Researcher: What surface does this minibinder cover on its target, a peptidoglycan-binding protein from Gammaproteobacteria?

The target sequence is MTLFIRTSLILPLLISAPSSLAQQNPPPFELNVSPKQCTTLNQGEMCYLELDVTWQLAQKQTVCLYANELQLECWQNQTRGQLKKSLSVHNDLIISLQNKDRQVLQTHTIRYAWVHKKNNNKAMRWRMF

The 63-residue starting binder is DEEYLRYISKLFSKIFEAFKKGEVSKEEIYIVLEPQYNQVSSPSKKEDLRIYKSILLEMIRNQ

Predicted complex (target, then binder):
């Protein structure tokens, strides 16, 4: 009576796990503008603000930052930048990032607002009710 | 910074005068004041604002 011994070759299974950590992509384009709003007492008064703009692009470009039609600063061959600047405004302020050909890449509007009862239509939007 | 101090001084004087005339309420004063902190980023300007706000609120309390 012969006993058969079966030797099984167990091949180690290489488990390759997909790398899922690369799925959290940052936004390729960013224009962050602070403050979102400039508030004063009376309509028509200059409203003082310290502009803080950060921007990011997917590829290096030469870009300029504008407040309405006013060129504030330019960056040569960059993917990101920051500007801090004191301004006074009496209307909404359009912040735009433009390329060397003056094409608008991104915009953000800083709202101008006032509180005084006589002409406070914009201020009524801020009540937390 | 002299520009900011002029701005704050003028703004707060106007707020107090409007309050004394009954043209703005205490609630409306807070609505004007709160955004001011977000409109400046410099620590020194935030401190100046804090000081002026404290003075203004004390003047209002004494009315």
């Amino acid at each position: 009576m012969t006993l058969f011994i079966r030797t099984s070759l167990i091949l180690p299974l290489l488990i390759s796990a997909p790398s899922s950590l690369a799925q959290q992509n940052p936004p390729p384009f960013e224009l962050n503008v602070s403050p979102k709003q400039c508030t004063t007492l009376n309509q028509g008064e200059m409203c003082y603000l310290e502009l803080d703009v950060t921007w990011q692009l997917a590829q290096k470009q030469t870009v300029c930052l504008y407040a309405n039609e006013l060129q504030l600063e330019c960056w040569q061959n960059q993917t990101r930048g920051q500007l801090k600047k004191s301004l006074s405004v009496h209307n909404d302020l359009i912040i735009s990032l433009q390329n060397k050909d003056r094409q608008v890449l991104q915009t953000h509007t800083i709202r101008y607002a006032w509180v005084h009862k006589k002409n406070n239509n914009k201020a009524m939007r801020w009540r937390m009710f | 910074d002299e520009e900011y101090l002029r701005y704050i001084s003028k703004l707060f004087s106007k707020i107090f005068e409007a309050f004394k005339k009954g043209e703005v309420s205490k609630e409306e004063i807070y609505i004007v004041l709160e955004p001011q902190y977000n409109q400046v980023s410099s620590p020194s300007k935030k401190e100046d604002l804090r000081i002026y706000k404290s003075i203004l609120l004390e003047m209002i309390r004494n009315q």

Modeller: It covers a patch of strands and neighbouring loops, with hydrophobic side chains, charged groups and exposed backbone. Nothing here is measured: the structures and all effects on binding are computed predictions.

Researcher: Call the best design so far the template. What happens with Q39→F and V40→K? Binder Q39, ending helix 2, touches target P35, C38 and L49 and hydrogen-bonds to the backbone of T39, Y48 and E50. Binder V40 rests against target Y48 and E50.

Modeller: The pair is predicted to impair binding severely. The variant has no reliable placement. Lost side-chain hydrogen bonds or the new charge could be responsible.

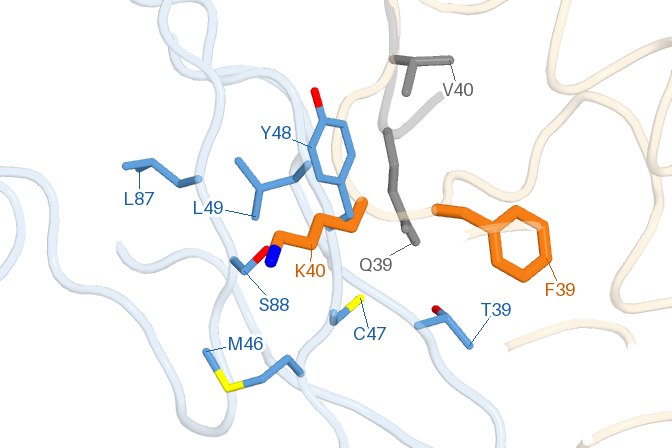
Q39→F and V40→K on the template's pose, with old side chains gray, new ones orange and target residues, including T39, Y48 and L49, blue. Throughout, dashed lines are the polar contacts of just the one model drawn; the description keeps to bonds found in a majority of the models.

Researcher: And Q39→S alone, shortening that same glutamine?

Modeller: This is predicted to improve binding greatly, and it becomes the template. Serine keeps the contacts with target L49 and E50 and hydrogen-bonds to the backbone of Q37. Binder V32 trades target L41 for T40, while binder E28 loosens from target V115. A small hydroxyl group probably fits this stretch of backbone more easily than a long amide.

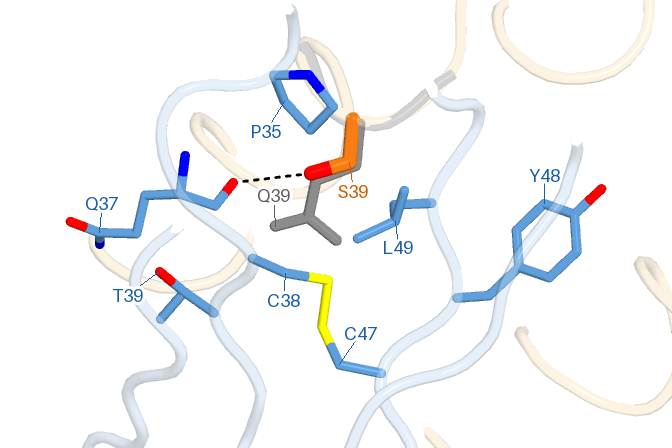
Q39→S beside target P35, Q37 and L49.

Researcher: What about F12→M in helix 1, where the phenylalanine has no consistent target contact?

Modeller: Predicted binding is essentially unchanged, so the template keeps F12. Methionine also stays off the target, and presumably serves as a similar hydrophobic filler.

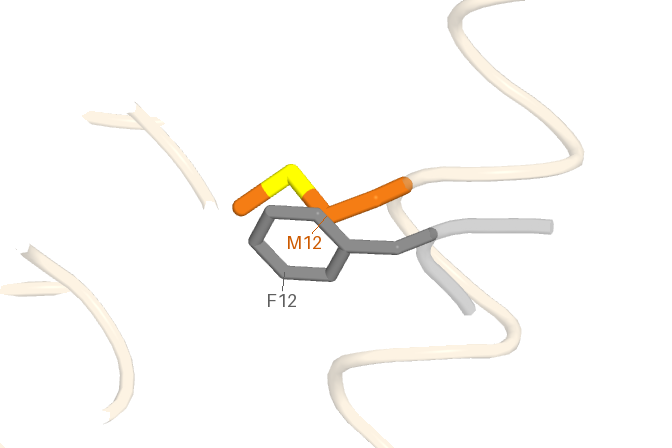
F12→M, with no target residue close enough to draw.

Researcher: Take E28→D with S39→D. In helix 2, E28 grazes target V115, and S39 holds target Q37, L49 and E50.

Modeller: Together they are predicted to impair binding sharply. The binder shifts, its D39 only brushing target S34 and P35, and its D28 target V115 and K117. New contacts form elsewhere, but the hydrogen bond to target H116 goes. Aspartate cannot donate a hydrogen bond as serine does, which may matter, though neither mutation is isolated.

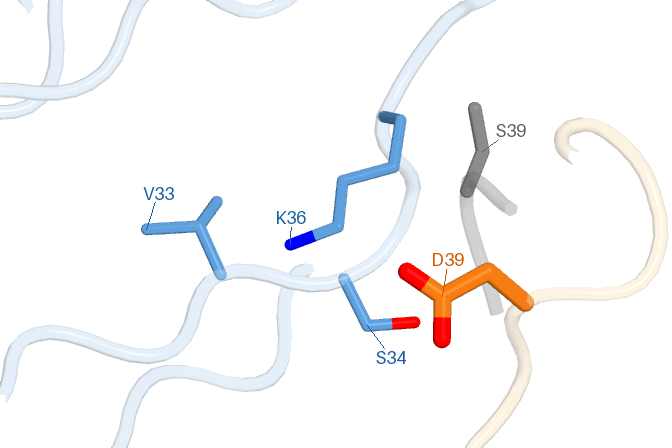
S39→D near target V33, S34 and K36, with the old binder laid onto the new pose.

Researcher: How about Q36→N and Y37→E, also in helix 2? Q36 hydrogen-bonds to the backbone of target T39, while binder Y37 has no lasting contact.

Modeller: Binding is predicted to be heavily impaired, and no dependable pose emerges. The shorter amide may reach less well, or losing tyrosine may unsettle the binder itself.

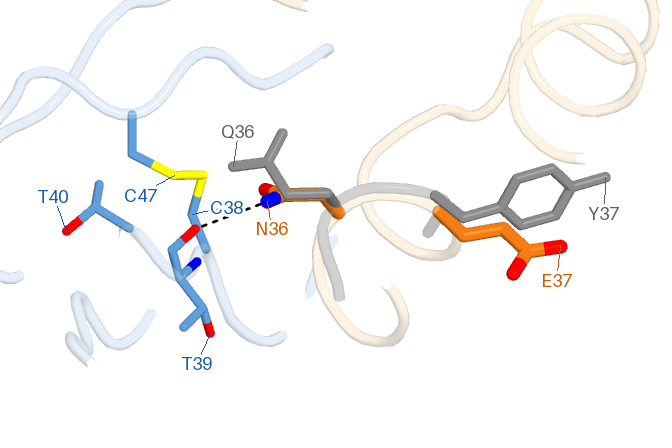
Q36→N and Y37→E near target C38, T39 and T40.

Researcher: What does V32→N do? This helix 2 valine lies against target T40 and V115.

Modeller: It is predicted to impair binding greatly. N32 still meets target V115 and makes backbone hydrogen bonds with Q37 and T39, but the binder moves and its S39 loses the bond to target Q37. The patch seems to prefer a nonpolar side chain, and new hydrogen bonds need not repay a disturbed fit.

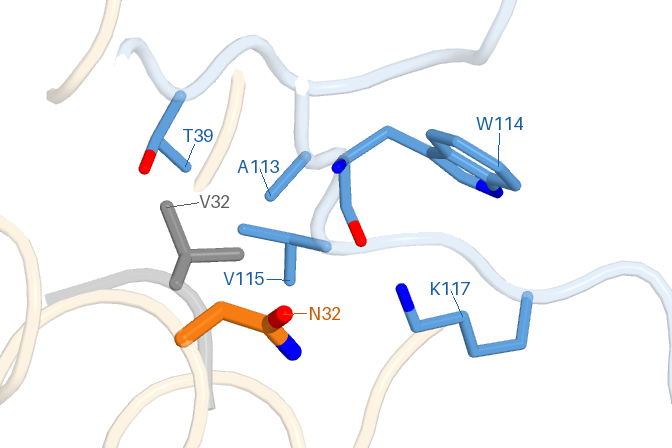
V32→N near target T39, W114 and V115, with the old binder laid onto the new pose.

Researcher: And S39→W, replacing the serine that meets target Q37, L49 and E50?

Modeller: Tryptophan is predicted to impair binding severely. The binder cannot be placed with confidence, plausibly because the rings are too bulky for serine's niche.

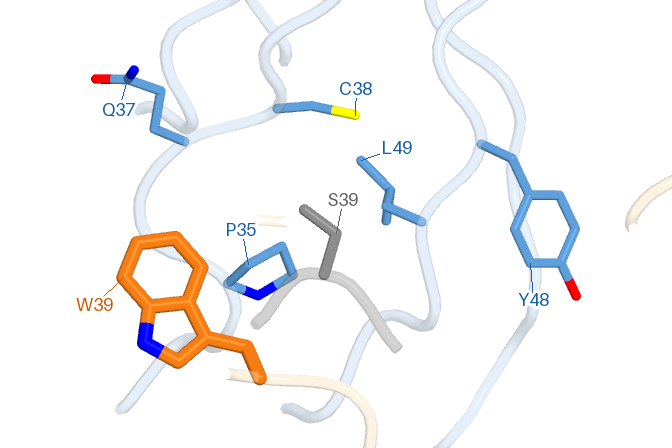
S39→W on the template's pose, beside target P35, Q37 and L49.

Researcher: What of L11→T in helix 1? The leucine only skims target T40 and L41.

Modeller: The prediction is strongly impaired binding, with no settled pose. Such light contacts do not explain that. Threonine is smaller and less suited to helices, so it may disturb the binder's own packing.

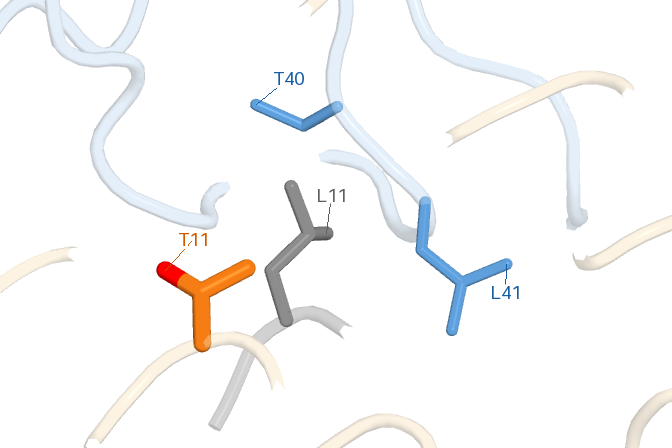
L11→T near target T40 and L41.

Researcher: Consider A18→N with S42→H. A18 in helix 1 brushes target L41 and H116, and the backbone of binder loop residue S42 hydrogen-bonds to target E50.

Modeller: This variant is predicted to impair binding greatly, and its position is uncertain. Both side chains grow, so either might crowd its surroundings.

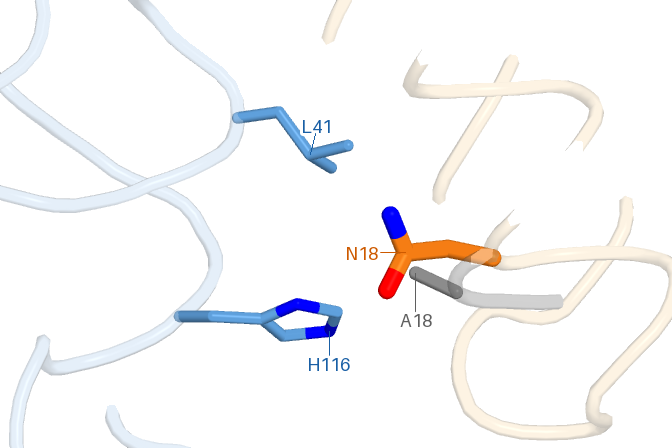
A18→N near target L41 and H116.

Researcher: What about E23→L? This loop glutamate leans on target H116 and hydrogen-bonds to it.

Modeller: Leucine is predicted to impair binding sharply. It leaves target H116 and merely grazes K117, probably because its side chain offers histidine no polar partner.

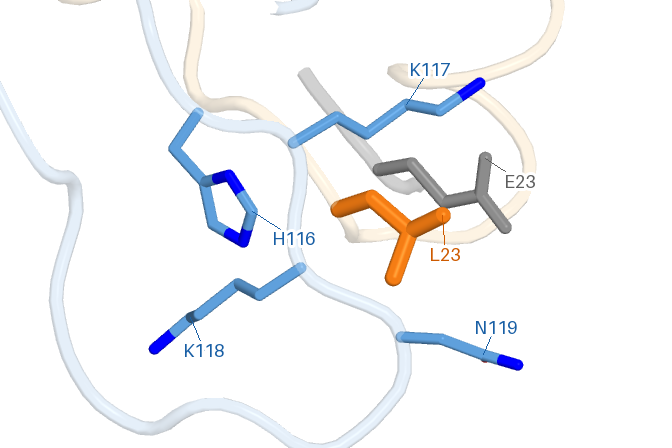
E23→L near target H116 and K117.

Researcher: And E23→Y, at that same contact with target H116?

Modeller: It too is predicted to impair binding, though less. Tyrosine finds no stable contact, while binder E28 settles against target V115. A hydroxyl on a large ring apparently cannot stand in for the carboxylate.

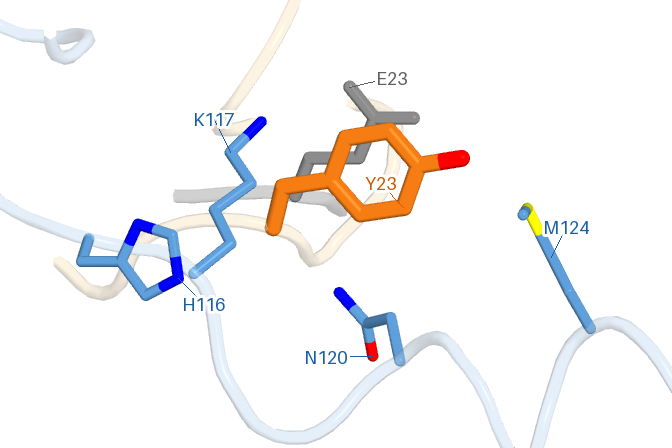
E23→Y near target H116, K117 and N120.

Researcher: How does K26→L fare? The lysine, in helix 2, has no regular contact with the target.

Modeller: The mutation is predicted to improve binding and joins S39 in the template. Leucine makes no regular contact either, so the interface offers no explanation. It might stabilize the helix.

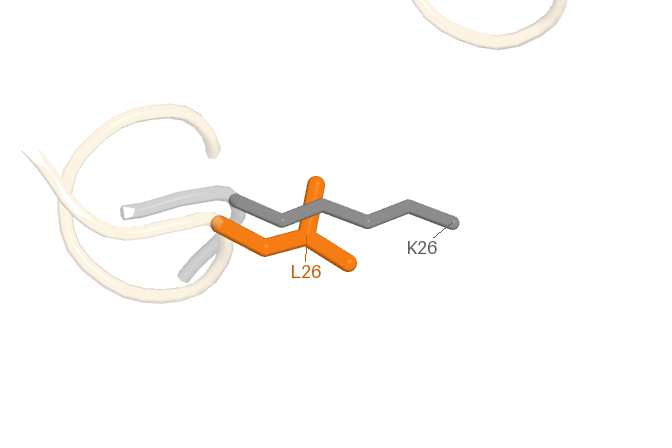
K26→L, with no target residue close enough to draw.

Researcher: Suppose V32→L comes with S39→Q. Binder V32 now touches target T39, T40 and V115, and binder S39 meets target P35, Q37, L49 and E50.

Modeller: That combination is predicted to impair binding greatly. Leucine also reaches target L41 and glutamine regains its starting contacts, but binder I31 loses target V115. The earlier comparison at position 39 makes glutamine a likely contributor, while leucine's share is unknown.

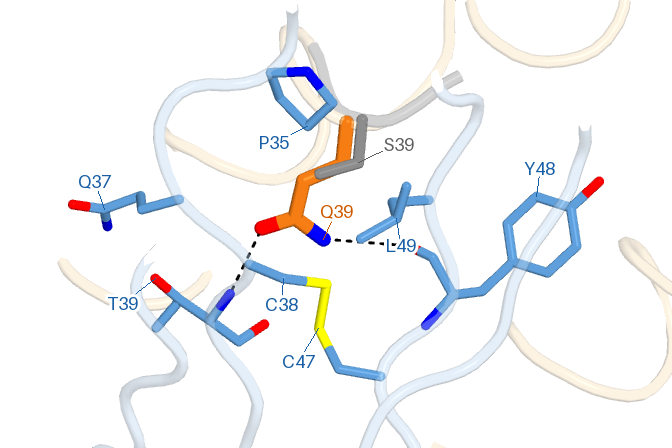
S39→Q beside target Q37, T39, Y48 and L49.

Researcher: What about V24→I with Q36→N? Binder V24, in a loop, sits against target H116, and binder Q36 bonds to the backbone of target T39.

Modeller: They are predicted to impair binding. Yet isoleucine adds target L41, asparagine keeps the hydrogen bond, and binder Y7 gains target C47. These contacts do not explain the decline, and either mutation could cause it.

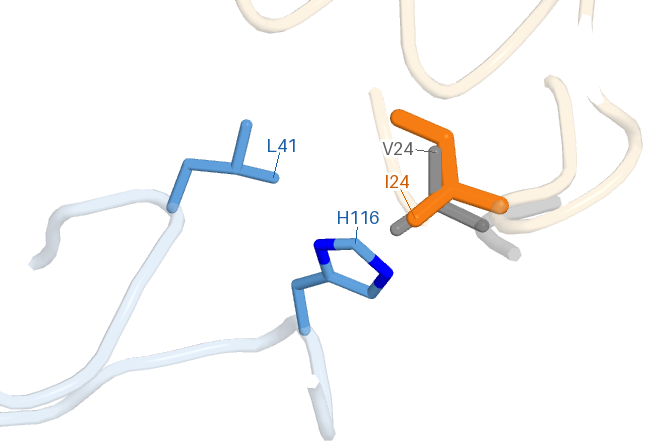
V24→I near target L41 and H116.

Researcher: And V24→S alone, changing the valine against target H116?

Modeller: Binding is predicted to be severely impaired. No trustworthy pose remains, which suggests the histidine needs a nonpolar surface to rest on.

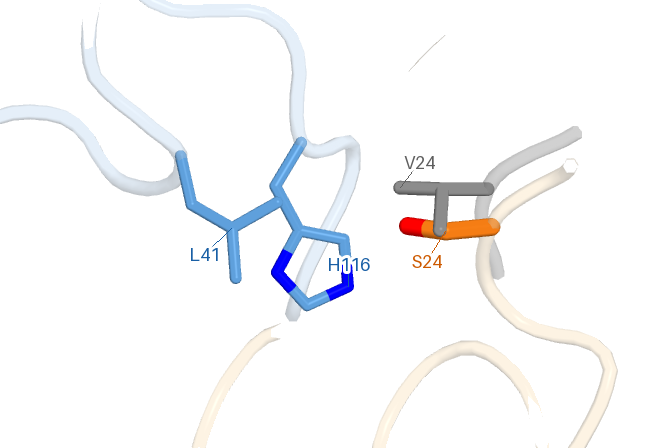
V24→S on the template's pose, near target L41 and H116.

Researcher: What happens with P35→G and K53→S? Binder P35, in helix 2, touches target T39, while K53 in helix 3 has no persistent contact.

Modeller: The pair is predicted to improve binding, and both enter the template. Glycine only grazes target T39, and binder S39 loses its contact with target P35. Removing proline might relax the helix, but neither mutation can be credited alone.

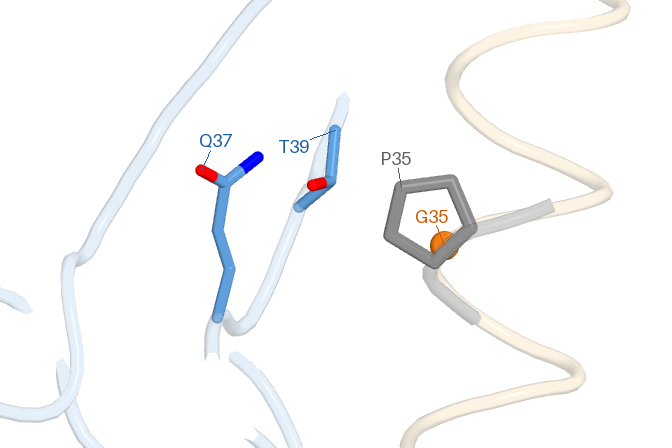
P35→G near target Q37 and T39.

Researcher: Which design is best overall?

Modeller: The one carrying Q39→S, K26→L, P35→G and K53→S. Together they are predicted to improve binding greatly over the start, with a confidently modelled interface.

Its sequence is DEEYLRYISKLFSKIFEAFKKGEVSLEEIYIVLEGQYNSVSSPSKKEDLRIYSSILLEMIRNQ

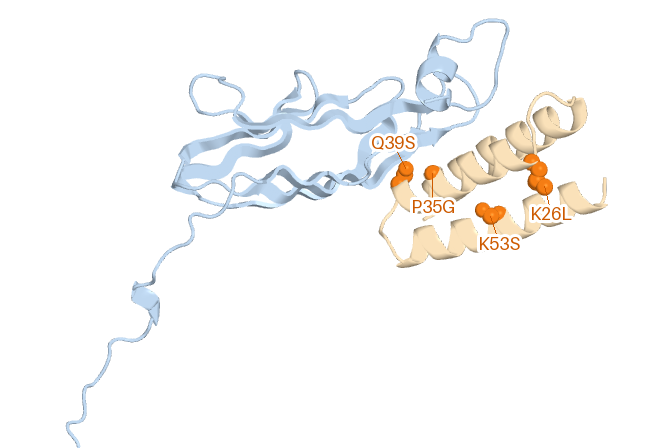
The final complex, with the target pale blue, the binder pale orange and side chains that differ from the start as orange spheres.

Researcher: So what does this target want from a binder?

Modeller: The predictions favor a small hydrogen-bond donor, serine, at binder position 39, facing the backbone of target Q37. Target H116 is best served by glutamate at binder position 23 and valine at 24, and target T40 and V115 by a compact nonpolar side chain at 32. Leucine is favored at 11 and 26, perhaps for the binder's own structure.

The best model also keeps binder Y4 and Y7 on target Y48, binder I15 on target L41, binder I31 on target V115, and binder Q36 bonded to target T39. Binder K14 and K45 form salt bridges with target E45 and E50, and the binder's 40–42 loop also holds E50. None of these positions is varied alone, so their preferences are less certain.

The predictions disfavor long or bulky side chains at 39, polar replacements at 11, 24 and 32, and hydrophobic or aromatic ones at 23. Extra contacts alone do not ensure better predicted binding.